Student: The site features a methionine exposed on a helix. Our target is a Ppx/GppA phosphatase C-terminal domain-containing protein from a Verrucomicrobiota bacterium.

Target: MNAQSAREEVLALMQMLEEEPHHVQHVALLAVQLFDALEDLHGLGDHDRLILEAAAMLHDIGWSAAPSGKGHHRESARIIRQHGWQHFSPDSVNLMAEVARYHRKSLPDLEHEDFAALSPAERLRVQQLAAMLRIADGLDRGHQQHIIHLSAKLFPGRIVIHFRSPRPASREIAAATRKADLARAVFQSEIVFAPDPGMQLRAKP

Starting nanobody: DVQLVESGGGLVQPGGSLRLSCAASESTDTIGWMAWYRQGPGEQRELVAVIRPSGKIAYADSVKGRFTISRDNAKNMVYLLMSNLRPEDTAVYYCNRVGYEPWGQGTQVTVSS

Tutor: That is target Met16, numbering each chain sequentially rather than by antibody convention. All structures and binding effects here are computed, not measured.

Student: The first trial is W33T, G99F and Y100E. Binder Trp33 rests against target Leu17, Glu19 and Ser64, while Gly99 and Tyr100 graze the target around Gln82. How would it fare?

Tutor: Predicted binding is worse. Thr33 hydrogen-bonds to target Ser64 and Phe99 reaches Ile79, Gln82 and His83. Glu100 pairs with target Arg78 but sits near Glu75, which may repel it, and binder Glu101 loses Arg78.

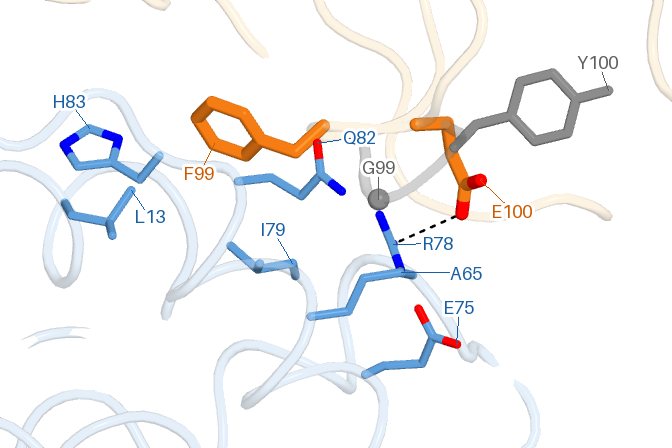
G99F and Y100E near target Glu75, Arg78 and Gln82, with old side chains gray, new ones orange and target residues blue. Dashes in these pictures mark polar contacts in a single prediction; the discussion ignores those that don't recur across predictions.

Student: Are W33K, Y59M and E101Y favourable? Besides Trp33, they replace binder Tyr59, which brushes target Met16, and Glu101, salt-bridged to target Arg78.

Tutor: Strongly unfavourable, by prediction. No reliable pose emerges; losing an aromatic contact and a salt bridge together may explain it.

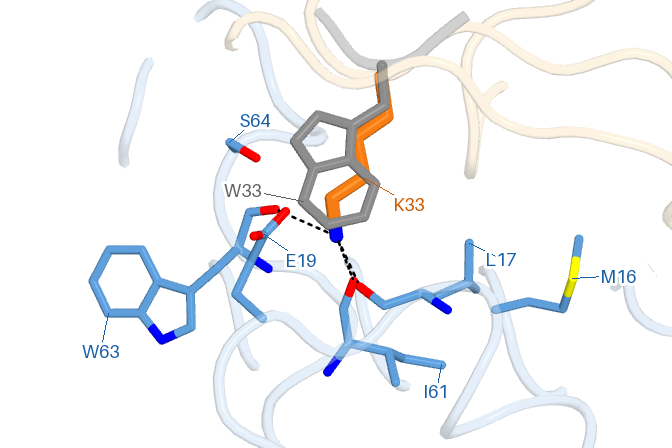
W33K near target Leu17, Glu19 and Ser64.

Student: Would K56Y, V98T and Y100E loosen the grip? Binder Lys56 has no steady contact, Val98 touches target Leu17 and Ser64, and Tyr100 skims Gln82.

Tutor: Yes, the predicted grip is far looser, with no dependable pose. Polar threonine may suit target Leu17 poorly.

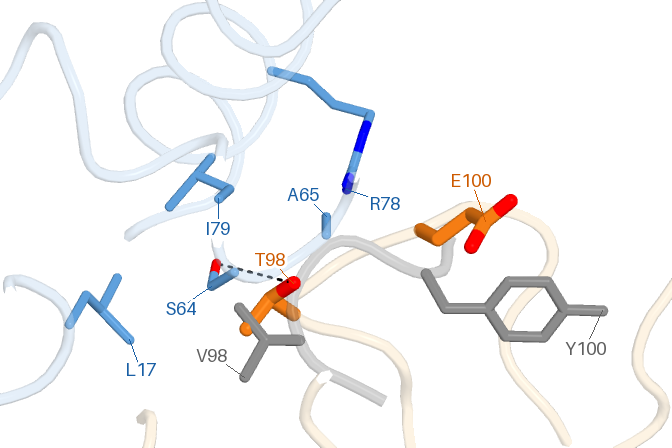
V98T and Y100E near target Leu17, Ser64 and Arg78.

Student: How would G32W, G99A and Y100R compare? Binder Gly32 only brushes target Pro67, and the other two graze Gln82.

Tutor: Predicted binding is better, so this becomes the parent sequence. Trp32 and Ile31 lie against target Pro67. Ala99 touches Gln82 and bonds to Arg78 through its own backbone, while Arg100 hydrogen-bonds to Ala65's backbone. Together these apparently outweigh losing binder Glu101's salt bridge.

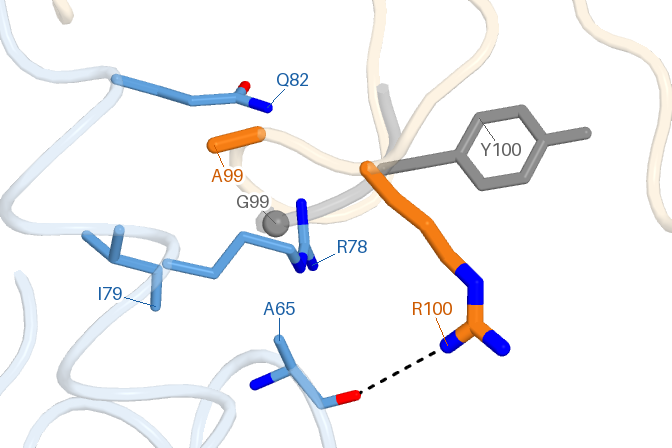
G99A and Y100R near target Ala65, Arg78 and Gln82.

Student: Do A58L and A99V help? Binder Ala58 touches target Met16, and Ala99 meets Arg78 and Gln82.

Tutor: They are predicted to be unfavourable. Those contacts persist and Val99 adds target Ile79, so contacts alone don't explain it.

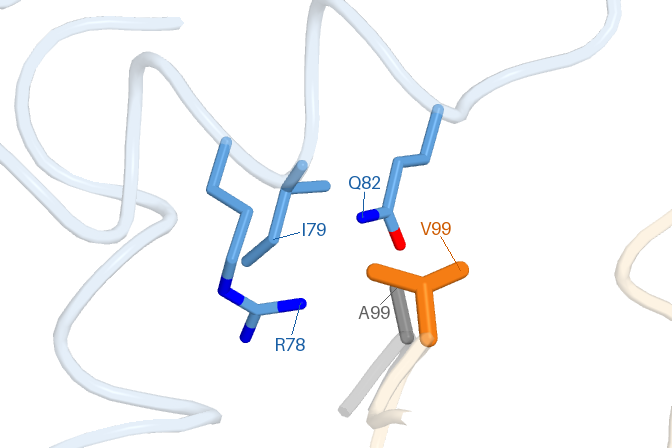
A99V near target Arg78, Ile79 and Gln82.

Student: Would V50P, A99H and R100Y cost grip? Binder Val50 touches target Met16, Ala99 holds Arg78, and Arg100 bonds to Ala65.

Tutor: Yes, the modelled grip weakens sharply, leaving no trustworthy pose. Proline may distort the binder's strand, and tyrosine cannot reproduce arginine's charged tip.

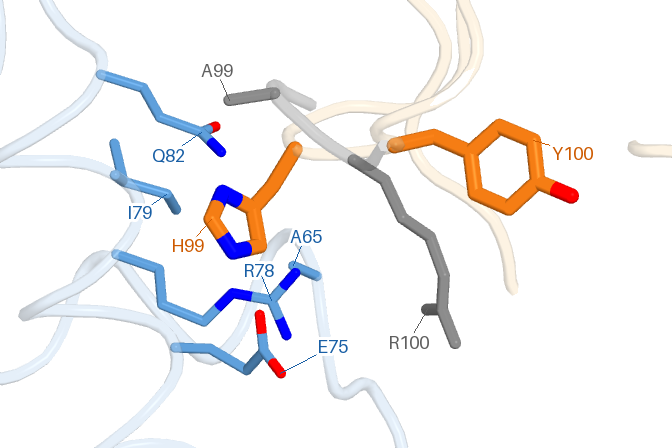
A99H and R100Y near target Ala65, Glu75 and Arg78.

Student: How about W33N, V50T and A99L, where the binder touches target Leu17, Met16 and Gln82, respectively?

Tutor: Predicted binding is far worse, although Asn33 hydrogen-bonds to target Ser64, Thr50 bonds to Met16's backbone and Leu99 reaches His83. Burying polar groups beside a greasy patch may cost more than those bonds repay.

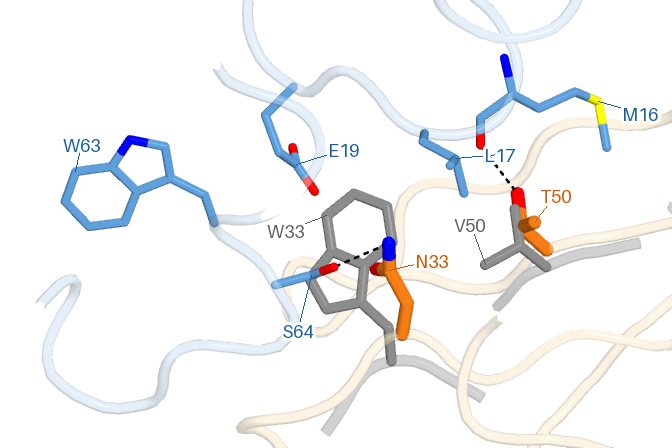
W33N and V50T near target Met16, Leu17 and Ser64.

Student: Are A58M, V98T and R100L favourable? Binder Ala58 meets target Met16, Val98 meets Leu17, Ser64 and Ile79, and Arg100 bonds to Ala65.

Tutor: Very unfavourable, as computed. Met58 keeps target Met16, but Thr98 loses Leu17 and Ile79 while bonding to Arg78, and Leu100 forfeits the Ala65 bond. Both losses plausibly matter.

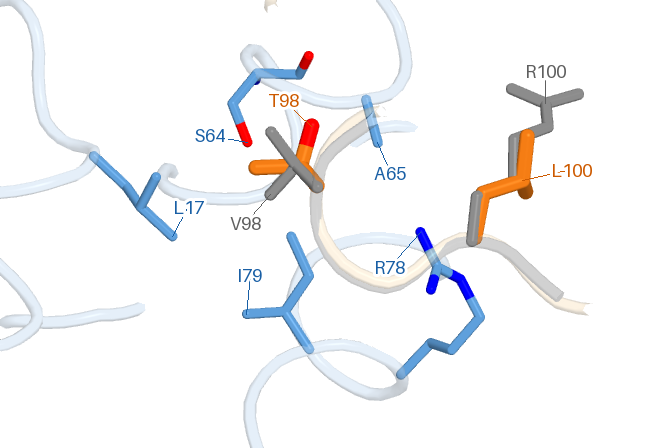
V98T and R100L near target Leu17, Ala65 and Ile79.

Student: Would V50L, R52V and V98W loosen the hold? Binder Val50 and Val98 cover target Met16 and Leu17, and Arg52 bonds to Glu18's backbone.

Tutor: Yes, the expected hold is far weaker, without a credible pose. Tryptophan may overfill its space, and valine cannot make arginine's side-chain bond.

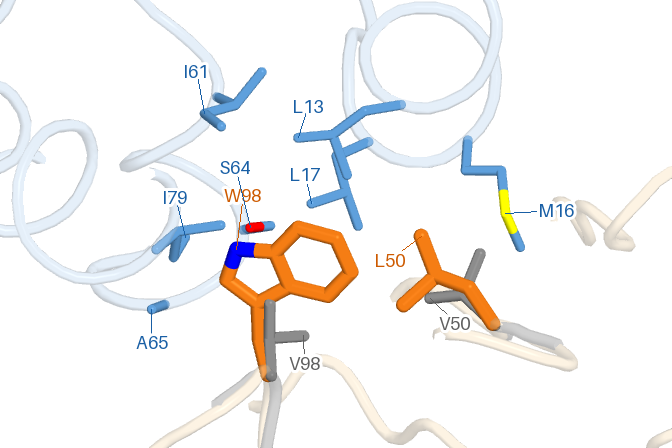
V98W and V50L, laid onto the earlier design's pose, near target Met16, Leu17 and Ile79.

Student: How would R52F and R97T fare? Binder Arg52 has that Glu18 bond, and Arg97 just grazes target Ala65.

Tutor: Far worse, by prediction, with no reliable pose. Phenylalanine offers the target's acidic loop neither charge nor a hydrogen-bond donor, though R97T may contribute.

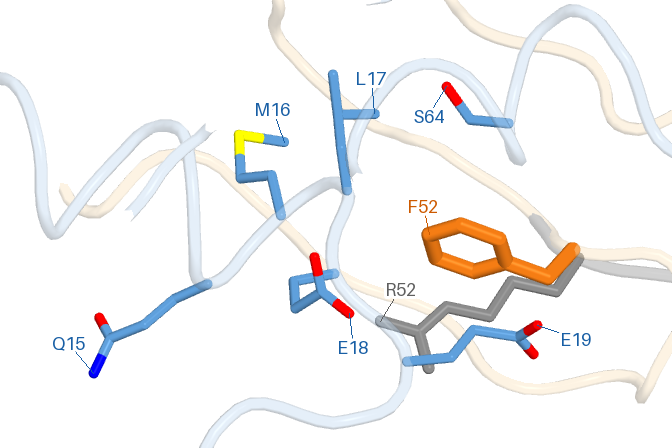
R52F, laid onto the earlier design's pose, near target Glu18 and Glu19.

Student: Are W33V and A58V favourable? Binder Trp33 spans target Leu17, Glu19 and Ser64, and Ala58 touches Met16.

Tutor: They are predicted to be favourable, and both enter the parent sequence. Val33 keeps only target Ser64, and Val58 keeps Met16. Binder Arg52 now touches Glu19 and hydrogen-bonds to Ser64 and Leu17's backbone. Perhaps it uses the vacated space, though shrinking residue 33 did not suffice in the threonine and asparagine trials.

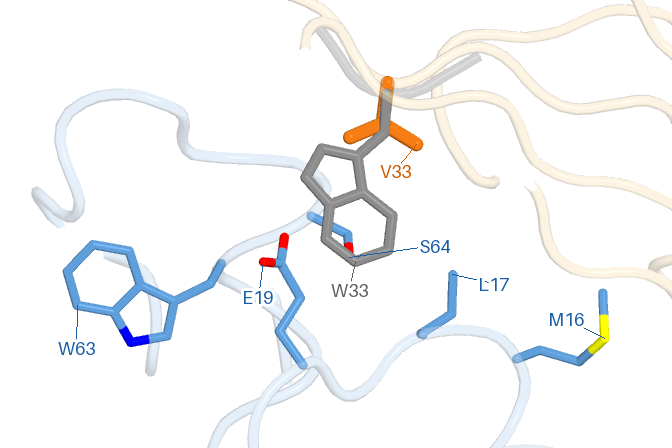
W33V near target Leu17, Glu19 and Ser64.

Student: Would I31L, Y59M and V98I cost grip? Binder Ile31 touches target Pro67, Tyr59 brushes Met16, and Val98 meets Leu17, Ser64, Ile79 and Arg78.

Tutor: No, the predicted grip tightens, and all three join the parent sequence. Leu31 loses steady contact and Met59 remains marginal. Ile98 drops target Ser64 but keeps the rest, perhaps fitting the hydrophobic gap better. Binder Trp32 and Gln44 gain bonds to the backbones of target Ser64 and Trp85, respectively, and binder Ala60 reaches Met16.

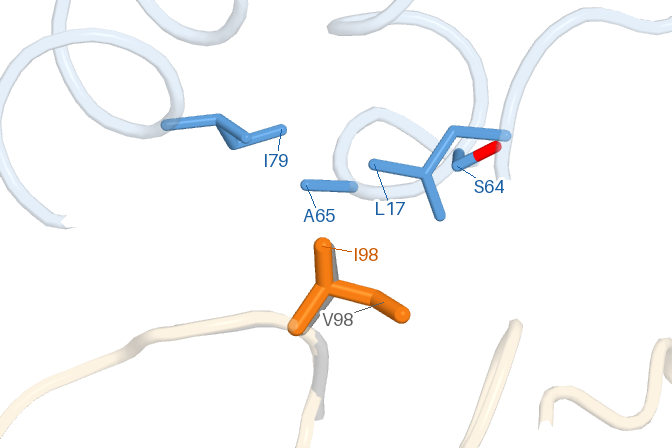
V98I near target Leu17, Ser64 and Ile79.

Student: How would W32Y, R100Y and E101D compare? Binder Trp32 bonds to the backbone of target Trp63 and Ser64 and covers Ala65 and Pro67. Arg100 bonds to Ala65 and pairs with Glu75 beside Arg78, while Glu101 skims Gln82.

Tutor: Predicted binding is far worse. Tyr32 keeps only target Pro67, Tyr100 merely leans on Arg78, and Asp101 has no steady partner. The lost hydrogen bonds and salt bridge are the likely cause.

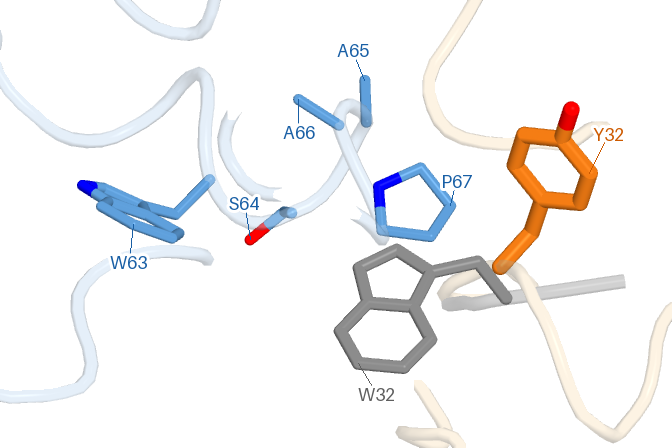
W32Y near target Trp63, Ser64 and Pro67.

Student: Do V50Y, R52N and A99K help? Binder Val50 now grazes target Met16 and Leu17, Arg52 holds Leu17, Glu19 and Ser64, and Ala99 meets Arg78 and Gln82.

Tutor: They are computed to be strongly unfavourable, with no dependable pose. Asparagine lacks arginine's reach and charge, and lysine may be repelled by target Arg78.

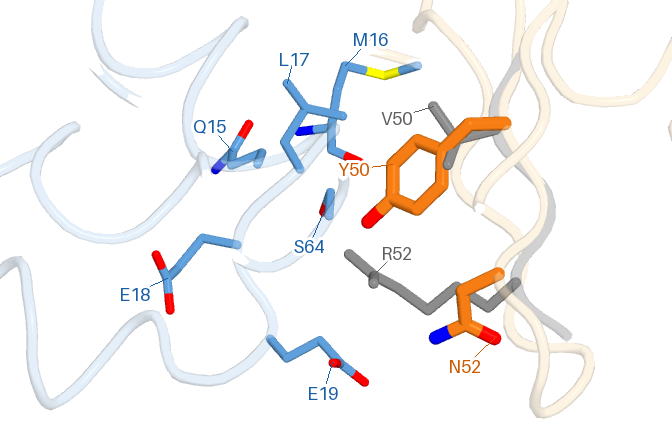
R52N and V50Y, laid onto the earlier design's pose, near target Met16, Glu19 and Ser64.

Student: Would W32Y, V58G and R100Y loosen the grip? Binder Trp32 and Arg100 bond along target Trp63 to Ala65, and Val58 touches Met16.

Tutor: Yes, the predicted grip is much looser. Tyr32 again retains only target Pro67, Gly58 hardly reaches Met16, and Tyr100 just brushes Gln82. Several anchors seem to weaken at once.

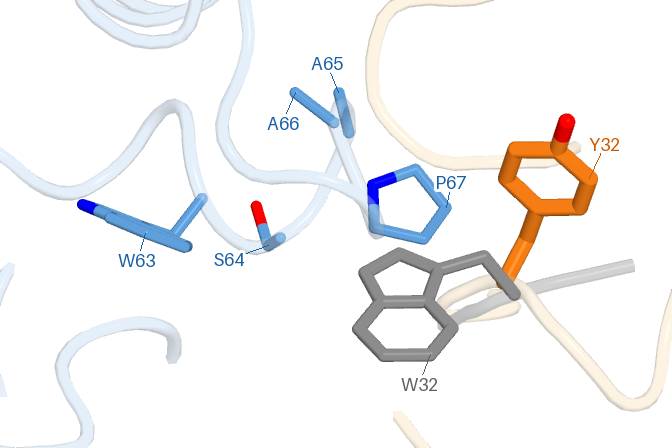
W32Y beside target Ser64, Ala65 and Pro67.

Student: How would W32L, A99N and R100E fare? Binder Trp32 covers target Pro67, Ala99 meets Gln82, and Arg100 pairs with Glu75.

Tutor: Far worse, as modelled, with no credible pose. Leucine lacks tryptophan's ring NH donor, and glutamate would probably repel target Glu75.

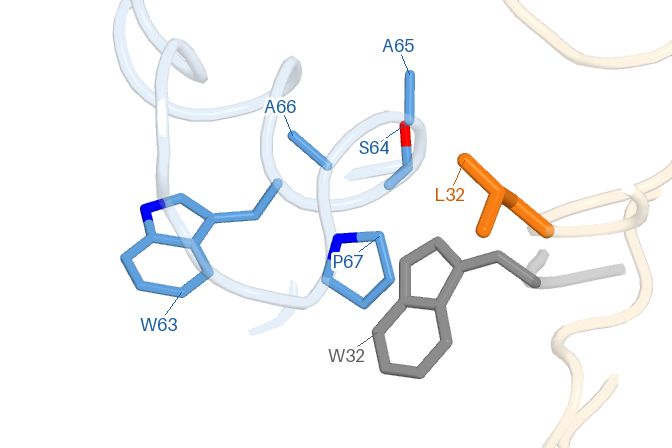
W32L near target Trp63, Ser64 and Pro67.

Student: Are R52Y and I98P favourable? Binder Arg52 pairs with target Glu19, and Ile98 touches Leu17 and Ile79, with a backbone bond to Arg78.

Tutor: Strongly unfavourable, by prediction, and no reliable pose forms. Tyrosine cannot keep the salt bridge, and proline may bend the binder's CDR3 loop.

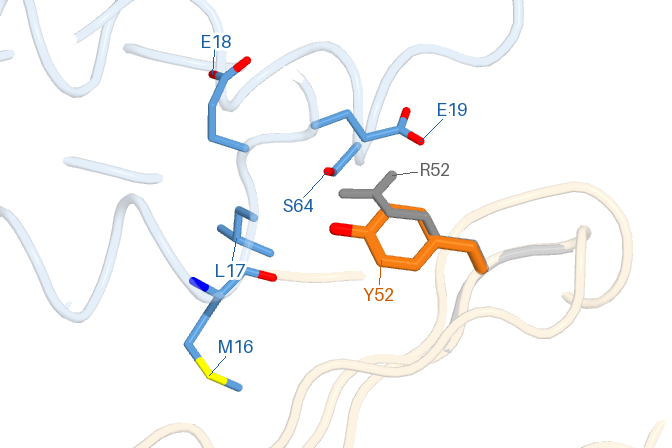
R52Y, laid onto the earlier design's pose, near target Leu17, Glu19 and Ser64.

Student: Would V58M, I98T and A99I cost grip? Binder Val58 touches target Met16, Ile98 meets Leu17 and Ile79, and Ala99 meets Arg78 and Gln82.

Tutor: Yes, the expected grip is far weaker, without a trustworthy pose. Threonine probably weakens hydrophobic packing, and the larger replacements may crowd the interface.

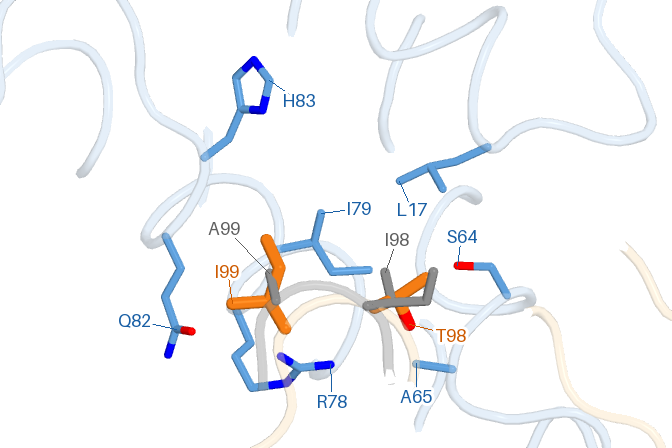
I98T and A99I near target Leu17, Ile79 and Gln82.

Student: Which design is best overall?

Tutor: The one carrying I31L, G32W, W33V, A58V, Y59M, V98I, G99A and Y100R. Its interface is confidently modelled, and its predicted binding is far better than at the start.

Final design: DVQLVESGGGLVQPGGSLRLSCAASESTDTLWVMAWYRQGPGEQRELVAVIRPSGKIVMADSVKGRFTISRDNAKNMVYLLMSNLRPEDTAVYYCNRIAREPWGQGTQVTVSS

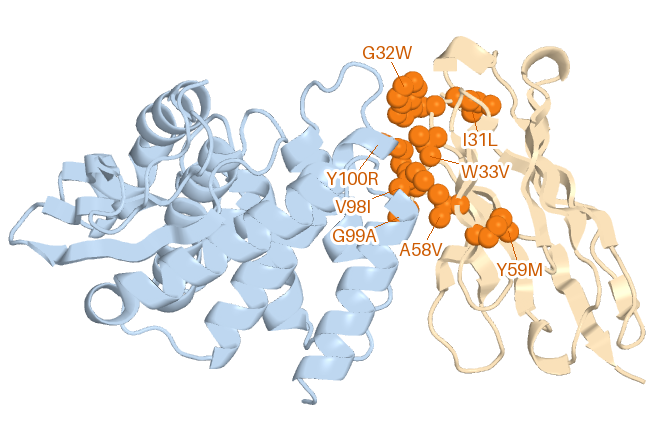
The final complex, target pale blue and binder pale orange, with side chains that differ from the start as orange spheres.

Student: What does this target want?

Tutor: The predictions favor hydrophobic cover for target Met16, Leu17 and Ile79, supplied by binder Leu47, Val58, Ala60 and Ile98. They favor binder arginines at 52 and 100, facing target Glu19 and Glu75, and tryptophan at 32, covering Pro67 while bonding to the nearby backbone. Compact binder Val33 and Ala99 suit target Ser64 and Gln82, and binder Gln44 holds Trp85's backbone.

The predictions disfavor replacing those arginines or that tryptophan, placing threonine, proline or tryptophan at 98, exceeding alanine's size at 99, and changing Val50. Every trial combines changes, so these preferences remain inferences.